# Designing a minibinder against a SpoIIAA-like protein from Pontibacter

The binder covers a patch of the Pontibacter SpoIIAA-like protein formed mainly by a helix, a neighboring strand and adjoining loops. The helix is hydrophobic at one end and acidic farther along. The binder, 71 residues long, lays its second and third helices across this surface.

Target sequence: MVPEAPDYIVIKIKEEDKLLSNVWQRSVTSEEYRAGLSLVKQYLLQHDIHLWLADSRKLANVTFEDQQWLIKKLVPELLTSKLQKIARVMHADVFTYISFEQQMERAYQNHPILAETAQFTSVEAALSWLYLKG

Starting binder sequence: SREEVERKLERALEALGEAAAHRRGGDPRIFERIARVVVRLIRELEDAGDFDKAIEQLEALEEYVRRLEQQ

A model of the two together, with the target as the first chain:
């Protein structure tokens, strides 16, 4: 299933695998970032989704304020979801990977853990991990 | 080469662990999580055959650890 979405984000749902994938198509404004993620949230809550693949390789210029919005506003709304694993796809940059891990640690000081989260450089690696049991 | 990547990875993880040990009262789980993230990234690059990129990332990590010790 491929839900209707703005031109800057593609969303795909594979219901038999309980998987939602979103692929950012370009850099976006803060308005587009928050609108795109709000749409993803809507589908995560409307469907029986356990696995989320977020391909953010083309995403740039996400501000600190946008990240705080994600952590403080979006993530809490997802606590009623059935998410178990979240894979983020990013280009290989050790500092970016460490920074994201530290942000998630800070977020979970104030909220229950939403899901196990990991980062990968390719969709193939992310899917492989998402489908592993354990 | 894979051998060079593995040697640099081992050295980087050892340095990271030593930096964590010097932080008395710190939370060692932060460094464990960082180590896990690094290992996963390097393993993925090795499996893709991208050894030059893996070495580049490990050299960047060595600089990060050095800066932590200067704090």
């Amino acid at each position: 299933m491929v839900p209707e979405a703005p031109d800057y984000i593609v969303i795909k749902i594979k219901e038999e695998d309980k998987l939602l994938s979103n692929v950012w198509q370009r850099s976006v404004t803060s308005e587009e970032y928050r609108a795109g993620l709000s749409l993803v949230k809507q589908y995560l809550l409307q469907h029986d989704i356990h696995l989320w693949l977020a391909d953010s390789r083309k995403l740039a210029n996400v501000t600190f304020e946008d990240q705080q919005w994600l952590i403080k506003k979006l993530v809490p709304e997802l606590l009623t979801s059935k998410l178990q694993k979240i894979a983020r796809v990013m280009h290989a940059d050790v500092f970016t990977y460490i920074s994201f891990e530290q942000q998630m640690e800070r977020a979970y000081q104030n909220h229950p853990i939403l899901a196990e989260t990991a980062q990968f450089t390719s969709v193939e690696a992310a899917l492989s991990w998402l489908y592993l049991k354990g | 080469s894979r051998e060079e990547v593995e040697r640099k990875l081992e050295r980087a993880l050892e340095a990271l662990g030593e930096a964590a040990a010097h932080r008395r009262g710190g939370d060692p789980r932060i460094f464990e999580r960082i180590a896990r993230v690094v290992v996963r990234l390097i393993r993925e690059l090795e499996d893709a055959g991208d050894f030059d990129k893996a070495i580049e990332q490990l050299e960047a990590l060595e600089e990060y650890v050095r800066r932590l010790e200067q704090q």

The structures here are computed models, so every effect on binding is a prediction, not a measurement. Each design mutates the incumbent, the best binder so far, and its mutations carry forward only if it takes the incumbent's place.

1. Binder R33, on helix 2, rests against target E101 and forms salt bridges with it and with target E105. What happens when R33E reverses its charge? The mutation is predicted to weaken binding greatly, and the model cannot place the binder reliably. A carboxylate facing these glutamates probably turns attraction into repulsion. The starting design remains the incumbent.

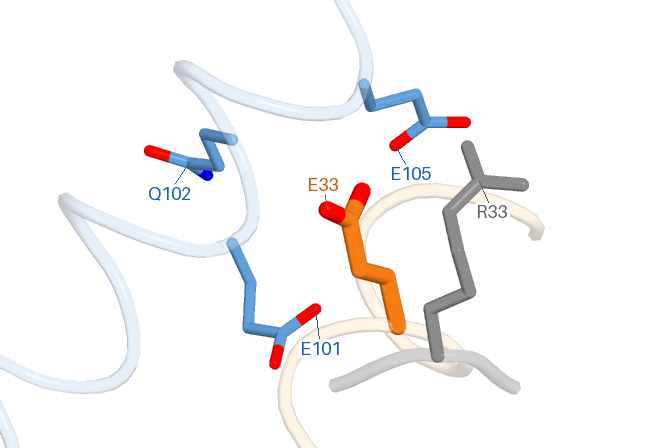
R33E beside target E101, Q102 and E105, with the old side chain in gray, the new one in orange and target residues in blue. Each close-up shows one of several predicted models, with close polar atoms joined by dashes; the text counts only contacts that most of the models share.

2. Along helix 2, binder V37 touches target Y97 and E101, while binder L41 touches target A92, V94 and Y97. Binder E44 lies against target F120 and hydrogen-bonds to target T121 and S122. How do V37Q, L41F and E44W fare together? The calculation strongly disfavors them and finds no dependable arrangement. Crowding and the loss of the glutamate's hydrogen bonds are plausible causes, but no single mutation can be blamed.

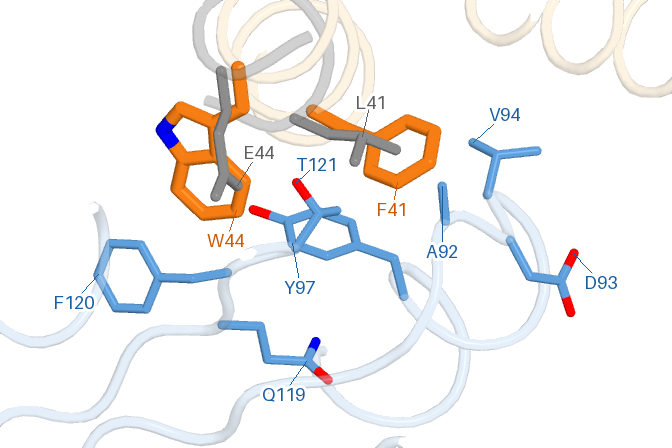
E44W and L41F, with target residues including A92, V94, Y97, F120 and T121.

3. What if V37A alone trims the valine that meets target Y97 and E101? This design is predicted to bind better and becomes the incumbent. Alanine keeps both partners, binder R33 gains a hydrogen bond to target T117, and binder E44 loses its bond to the backbone of target S122. A smaller side chain may let helix 2 settle more comfortably, and alanine also suits helices better than valine does.

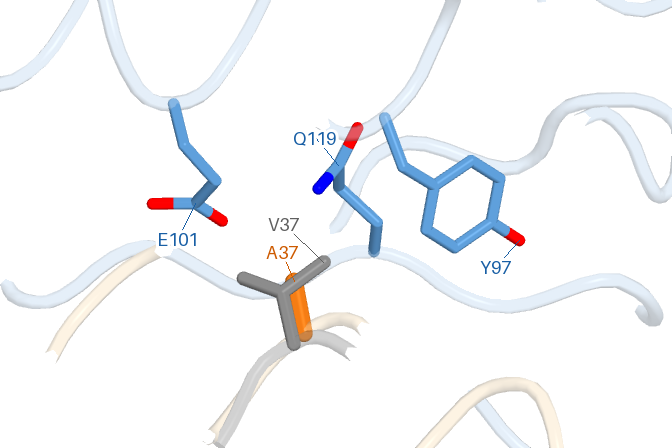
V37A beside target Y97, E101 and Q119.

4. Binder L61, on helix 3, contacts target V94 at the hydrophobic end of the site. How does the target respond to the larger ring of L61W? The result is a predicted loss, so leucine stays. Tryptophan leans on target I98 instead, suggesting that its bulk does not fit where leucine sat.

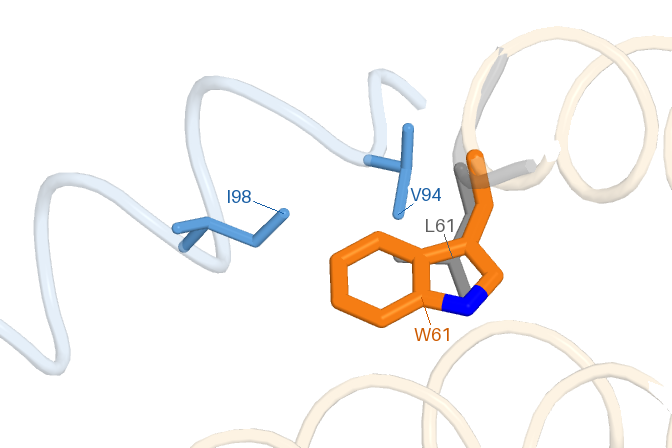
L61W beside target V94 and I98.

5. Next door, binder A60 sits against target F95. What comes of removing its methyl group with A60G? The mutation is favored by the calculation and is kept. Glycine only grazes target V94 and F95, and binder E63 takes over from binder Y64 against F95. Binder E44 also gains hydrogen bonds to target S122. Glycine usually costs helix stability, but the room it leaves may allow a better fit around the aromatic ring.

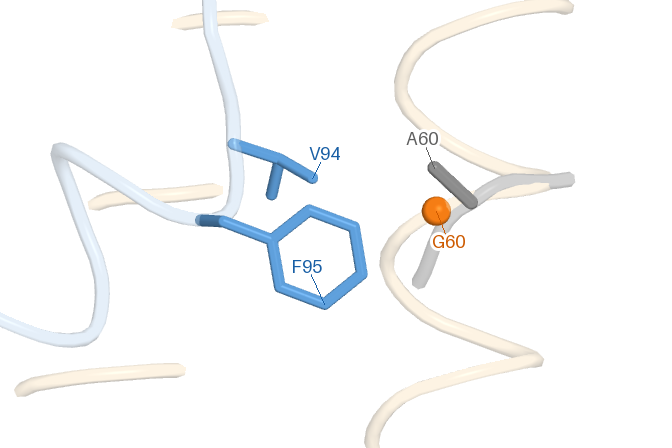
A60G beside target V94 and F95.

6. Binder L45, late in helix 2, touches A92 in a target loop. What does a charge do here, as in L45K? It is predicted to destabilize the complex severely and is discarded. Lysine merely brushes target T121, binder L41 loses contact with target A92, and binder D27 loses a hydrogen bond to target Q109. The likely problem is a charge with no partner at the edge of a nonpolar patch.

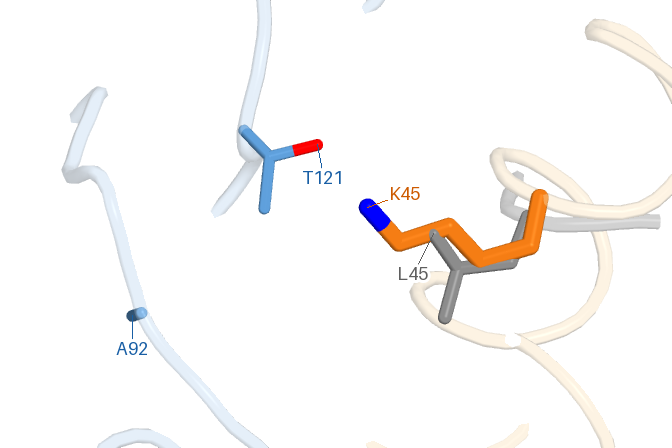
L45K beside target A92 and T121.

7. Binder D27, in a loop, lies near the like-charged target E105 and hydrogen-bonds to target Q109. Binder R33 engages target E101, E105 and T117, while binder L61 now only skims target V94 and I98. Do D27V, R33F and L61V help or hurt? The design is predicted to bind far worse. V27 makes no lasting contact, F33 lies on target E101, Q102 and E105, and V61 meets target V94. Losing arginine's salt bridge and hydrogen bond may matter, though the mutations are not separated here.

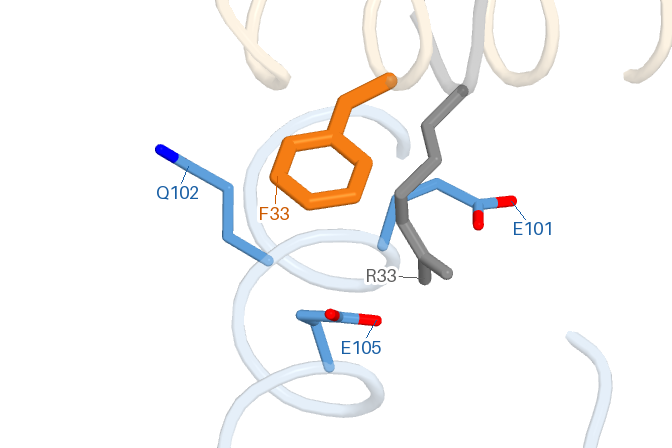
R33F beside target E101, Q102 and E105, with the old binder superimposed on the new pose.

8. Tyrosine offers both a ring and a hydroxyl group. What happens when R33Y alone replaces the arginine bonded to target E101 and T117? A large predicted loss follows, and arginine stays. Tyrosine rests on target Q102 and E105, binder R36 takes up a salt bridge with target E101, and binder D27 loses its bond to target Q109. The substitute bridge apparently cannot compensate, suggesting that the placement of the positive charge matters.

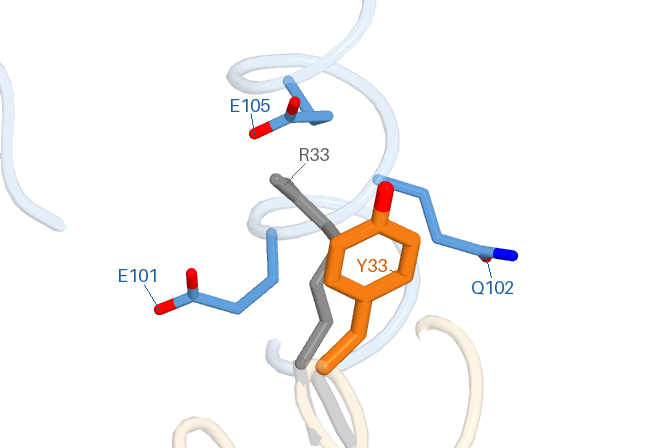
R33Y beside target E101, Q102 and E105, with the old binder overlaid on the new pose.

9. R33S shortens that same salt-bridging residue, while L61I reshapes the leucine that lightly touches target V94 and I98. How does this pair do? It is strongly disfavored by the calculation. Serine scarcely reaches target E101, which binder I30 and I34 now contact, and I61 meets target V94. The effect of L61I is not isolated, but the result fits a need for a long, positive side chain at binder position 33.

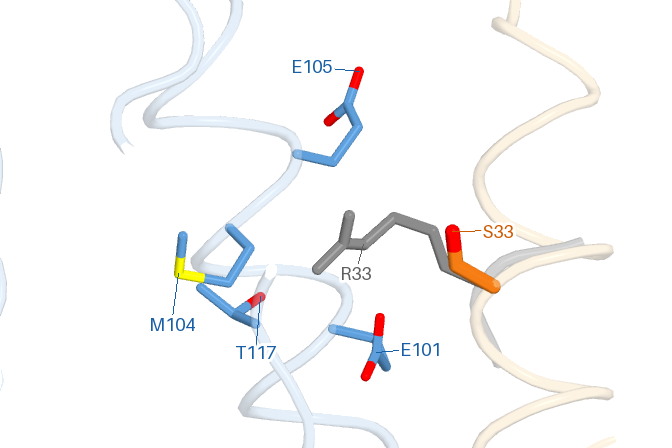
R33S beside target E101, M104, E105 and T117.

10. Toward opposite ends of helix 2, binder R29 forms a salt bridge with target E105 and binder L45 contacts target A92. What do R29Y and L45V bring? They are predicted to strengthen binding, and both enter the incumbent. Each new side chain makes only faint contact with the old partner, and binder L41 loses target V94. These thinner contacts do not explain the gain.

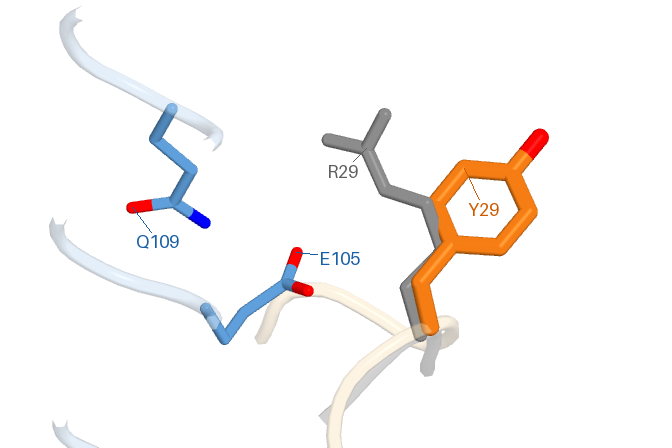
R29Y beside target E105 and Q109.

11. Binder V45 hardly reaches target A92. What if V45L restores the leucine while binder Y29 stays? The reversal is predicted to weaken binding, so valine remains. Leucine again presses on target A92 and binder L41 regains target V94, although binder K53 loses target A92. This comparison isolates a preference for valine, perhaps because its shorter side chain fits more easily beside the loop.

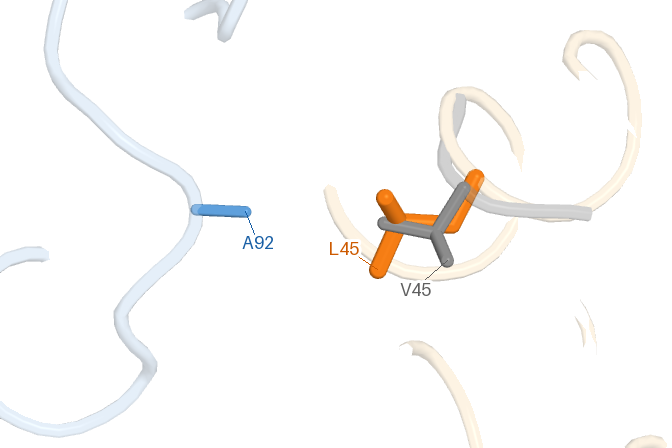
V45L beside target A92.

12. Binder I30, early in helix 2, lies against target E101, Q102 and E105. Does moving its branch point with I30L matter? Predicted binding is essentially unchanged, and the incumbent stands. Leucine keeps target Q102 and E105 but not E101, and binder D27 comes against target E105. The position seems to accept either shape.

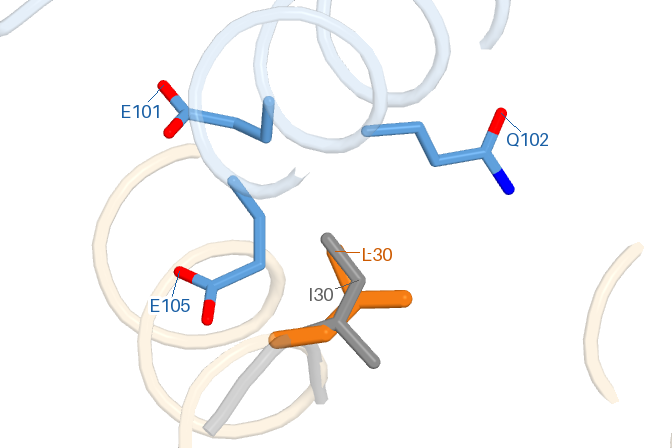
I30L beside target E101, Q102 and E105.

13. Binder A37 touches target E101, binder V38 touches target V94, and binder Y64 rests on target I98 while hydrogen-bonding to target Q102. What is the effect of A37L, V38N and Y64I? The calculation disfavors them heavily and yields no trustworthy pose. Leucine may crowd a tight spot, asparagine puts a polar group by a hydrophobic partner, and isoleucine lacks tyrosine's hydroxyl. Any of these could contribute.

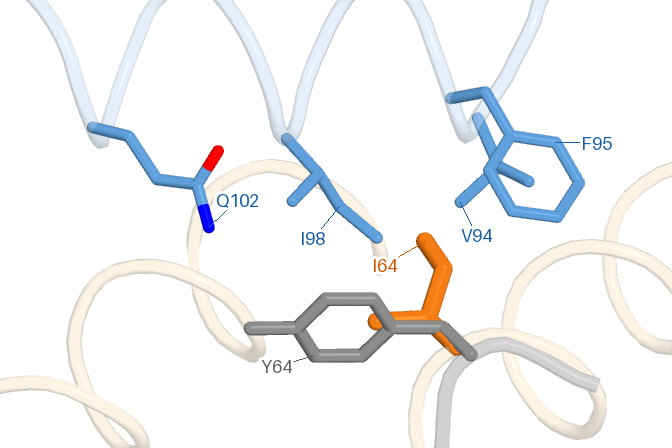
Y64I beside target V94, F95, I98 and Q102, with the variant superimposed on the earlier pose.

14. Binder Y29 grazes target E105, binder I34 contacts target I98, and binder R66, on helix 3, has no persistent target partner. Where do Y29R, I34V and R66D lead? The design is predicted to bind worse and is set aside. Yet binder R29 and R33 both gain salt bridges to target E105, and V34 still meets target I98. The contacts do not account for the loss, though a smaller residue at position 34 or the charge reversal at 66 might.

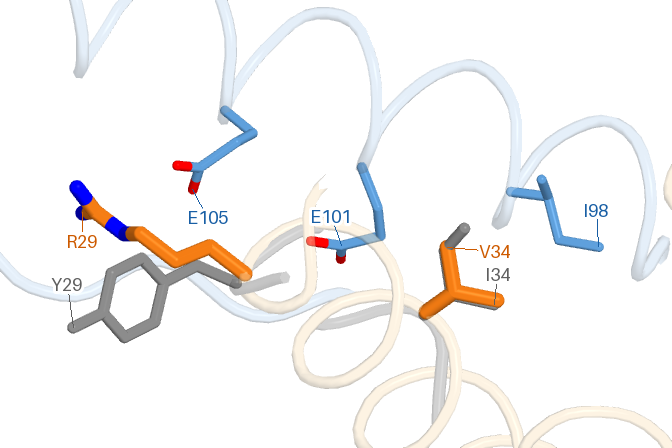
I34V and Y29R with target I98, E101 and E105.

15. Binder L41 sits on target A92 and Y97. Binder E44 contacts target F120, T121 and A125, hydrogen-bonding to the backbone and side chain of T121, and binder Y64 meets target I98 and Q102. How do L41T, E44D and Y64F compare? They bring a large predicted loss, with no pose certain enough to show new contacts. All three shorten or trim a side chain, so lost packing and out-of-reach hydrogen bonds are reasonable suspects.

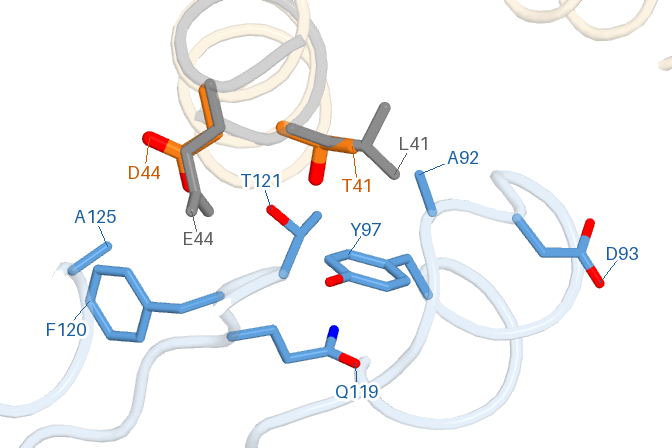
E44D and L41T overlaid on the earlier pose, with target residues including A92, Y97, F120 and T121.

16. Binder R40 and E44, a helical turn apart, both touch target F120, and E44 also bonds to target T121. What if R40E and E44K exchange their charges? The swap is predicted to destabilize the complex greatly, leaving the binder's placement unresolved. Net charge is preserved, so local chemistry probably matters: lysine cannot accept hydrogen bonds as glutamate does, and E40 may be repelled by the acidic target helix.

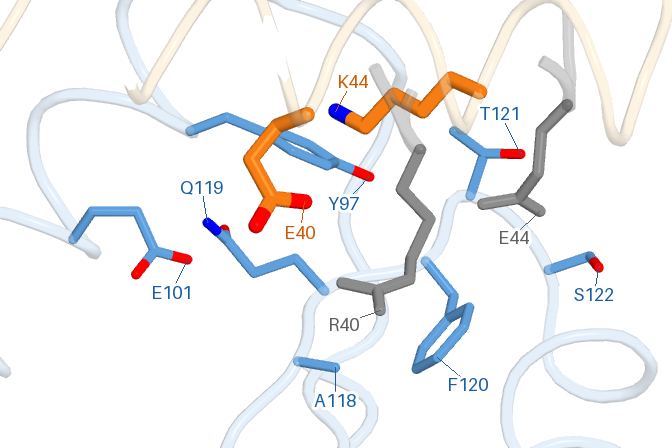
E44K and R40E overlaid on the earlier pose, with target residues including E101, F120, T121 and S122.

17. Binder A15, on helix 1, makes no regular target contact. Binder Y29 brushes target E105, and binder I30 touches target E101, Q102 and E105. What about A15R, Y29R and I30L together? They are predicted to stabilize the complex, and all are kept. R29 forms a salt bridge with target E105 and lies against target Y108, L30 meets target Q102 and E105, and R15 finds no steady target partner. Binder R33 adds contact with target M104, while binder Y64 loses its bond to target Q102. The contacts of R29 are a plausible cause, but Y29R also appeared in design 14 and cannot take sole credit.

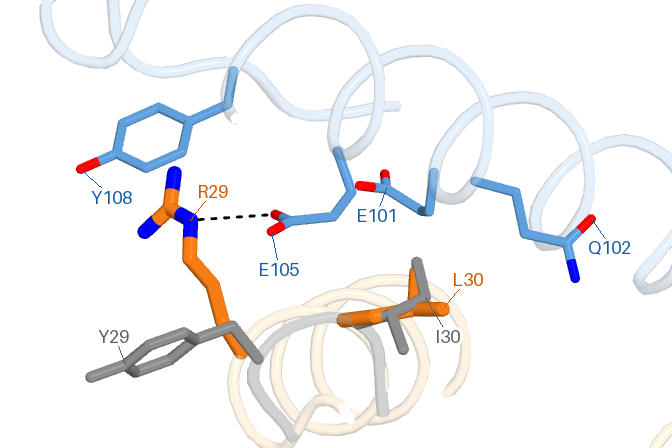
I30L and Y29R with target E101, Q102, E105 and Y108.

18. Binder V45 still only skims target A92. How does V45L behave in this new setting? It is again disfavored by the calculation, and valine stays. Leucine makes fuller contact with target A92, and binder E44 gains a hydrogen bond to the backbone of target S122. These added contacts leave the loss unexplained, but the preference for valine now holds in two backgrounds.

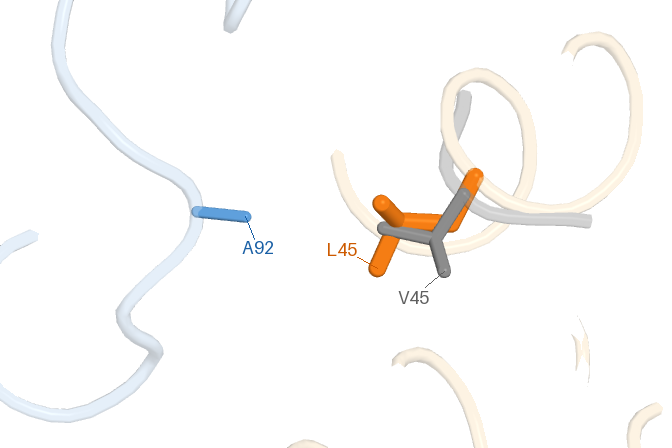
V45L next to target A92.

19. Binder I42, on helix 2, has no sustained contact with the target. Does shortening it with I42V make a difference? The calculation rates the design about level with the incumbent, which is retained. Valine also stays off the interface, which probably explains the tolerance, although binder E44 picks up hydrogen bonds to target S122.

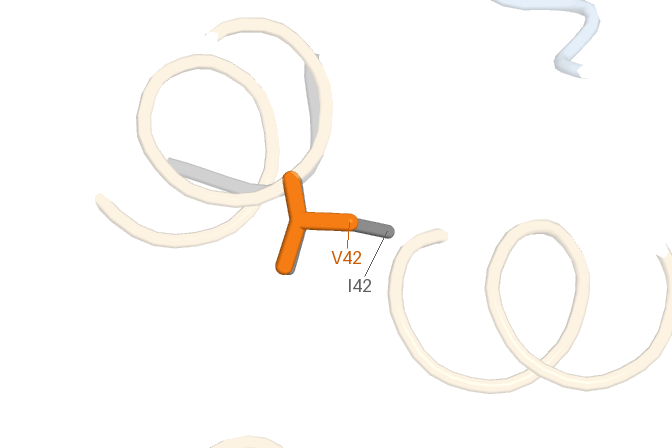
I42V, with no target residue near enough to be drawn.

The best design overall is design 17, which is predicted to bind far better than the start and has a confidently modeled interface. It carries A15R, I30L, V37A, L45V and A60G, with position 29 back to its original arginine.

Final binder sequence: SREEVERKLERALERLGEAAAHRRGGDPRLFERIARAVVRLIREVEDAGDFDKAIEQLEGLEEYVRRLEQQ

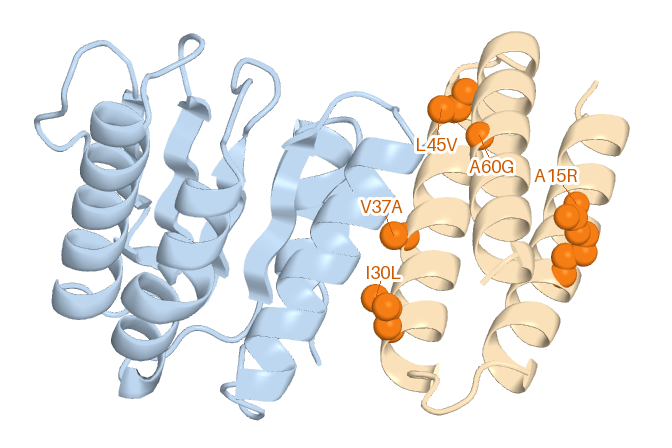
The final complex, with the target in pale blue, the binder in pale orange and side chains that differ from the start as orange spheres.

The predictions favor a binder that meets the acidic part of the target helix with long, positive side chains. The clearest case is binder R33, which bonds to target E101 and T117: every design that replaced it suffered a large predicted loss. Binder R29 can pair with target E105, though tyrosine is tolerated there, and position 30 takes leucine or isoleucine. Along the target strand, the favored designs keep binder R40 and E44 against target F120, with the glutamate hydrogen-bonded to target T121. They cover target A92, V94, Y97 and I98 with the hydrophobic side chains of binder I34, V38, L41 and Y64. These last two groups were changed only in combinations, so their individual roles are less certain.

Elsewhere the predictions favor modest size: alanine at binder position 37, valine at 45 and glycine at 60, even where a larger residue makes more contact. They argue against lysine at 45, tryptophan at 61, exchanging the charges at 40 and 44, and giving up the arginine at 33.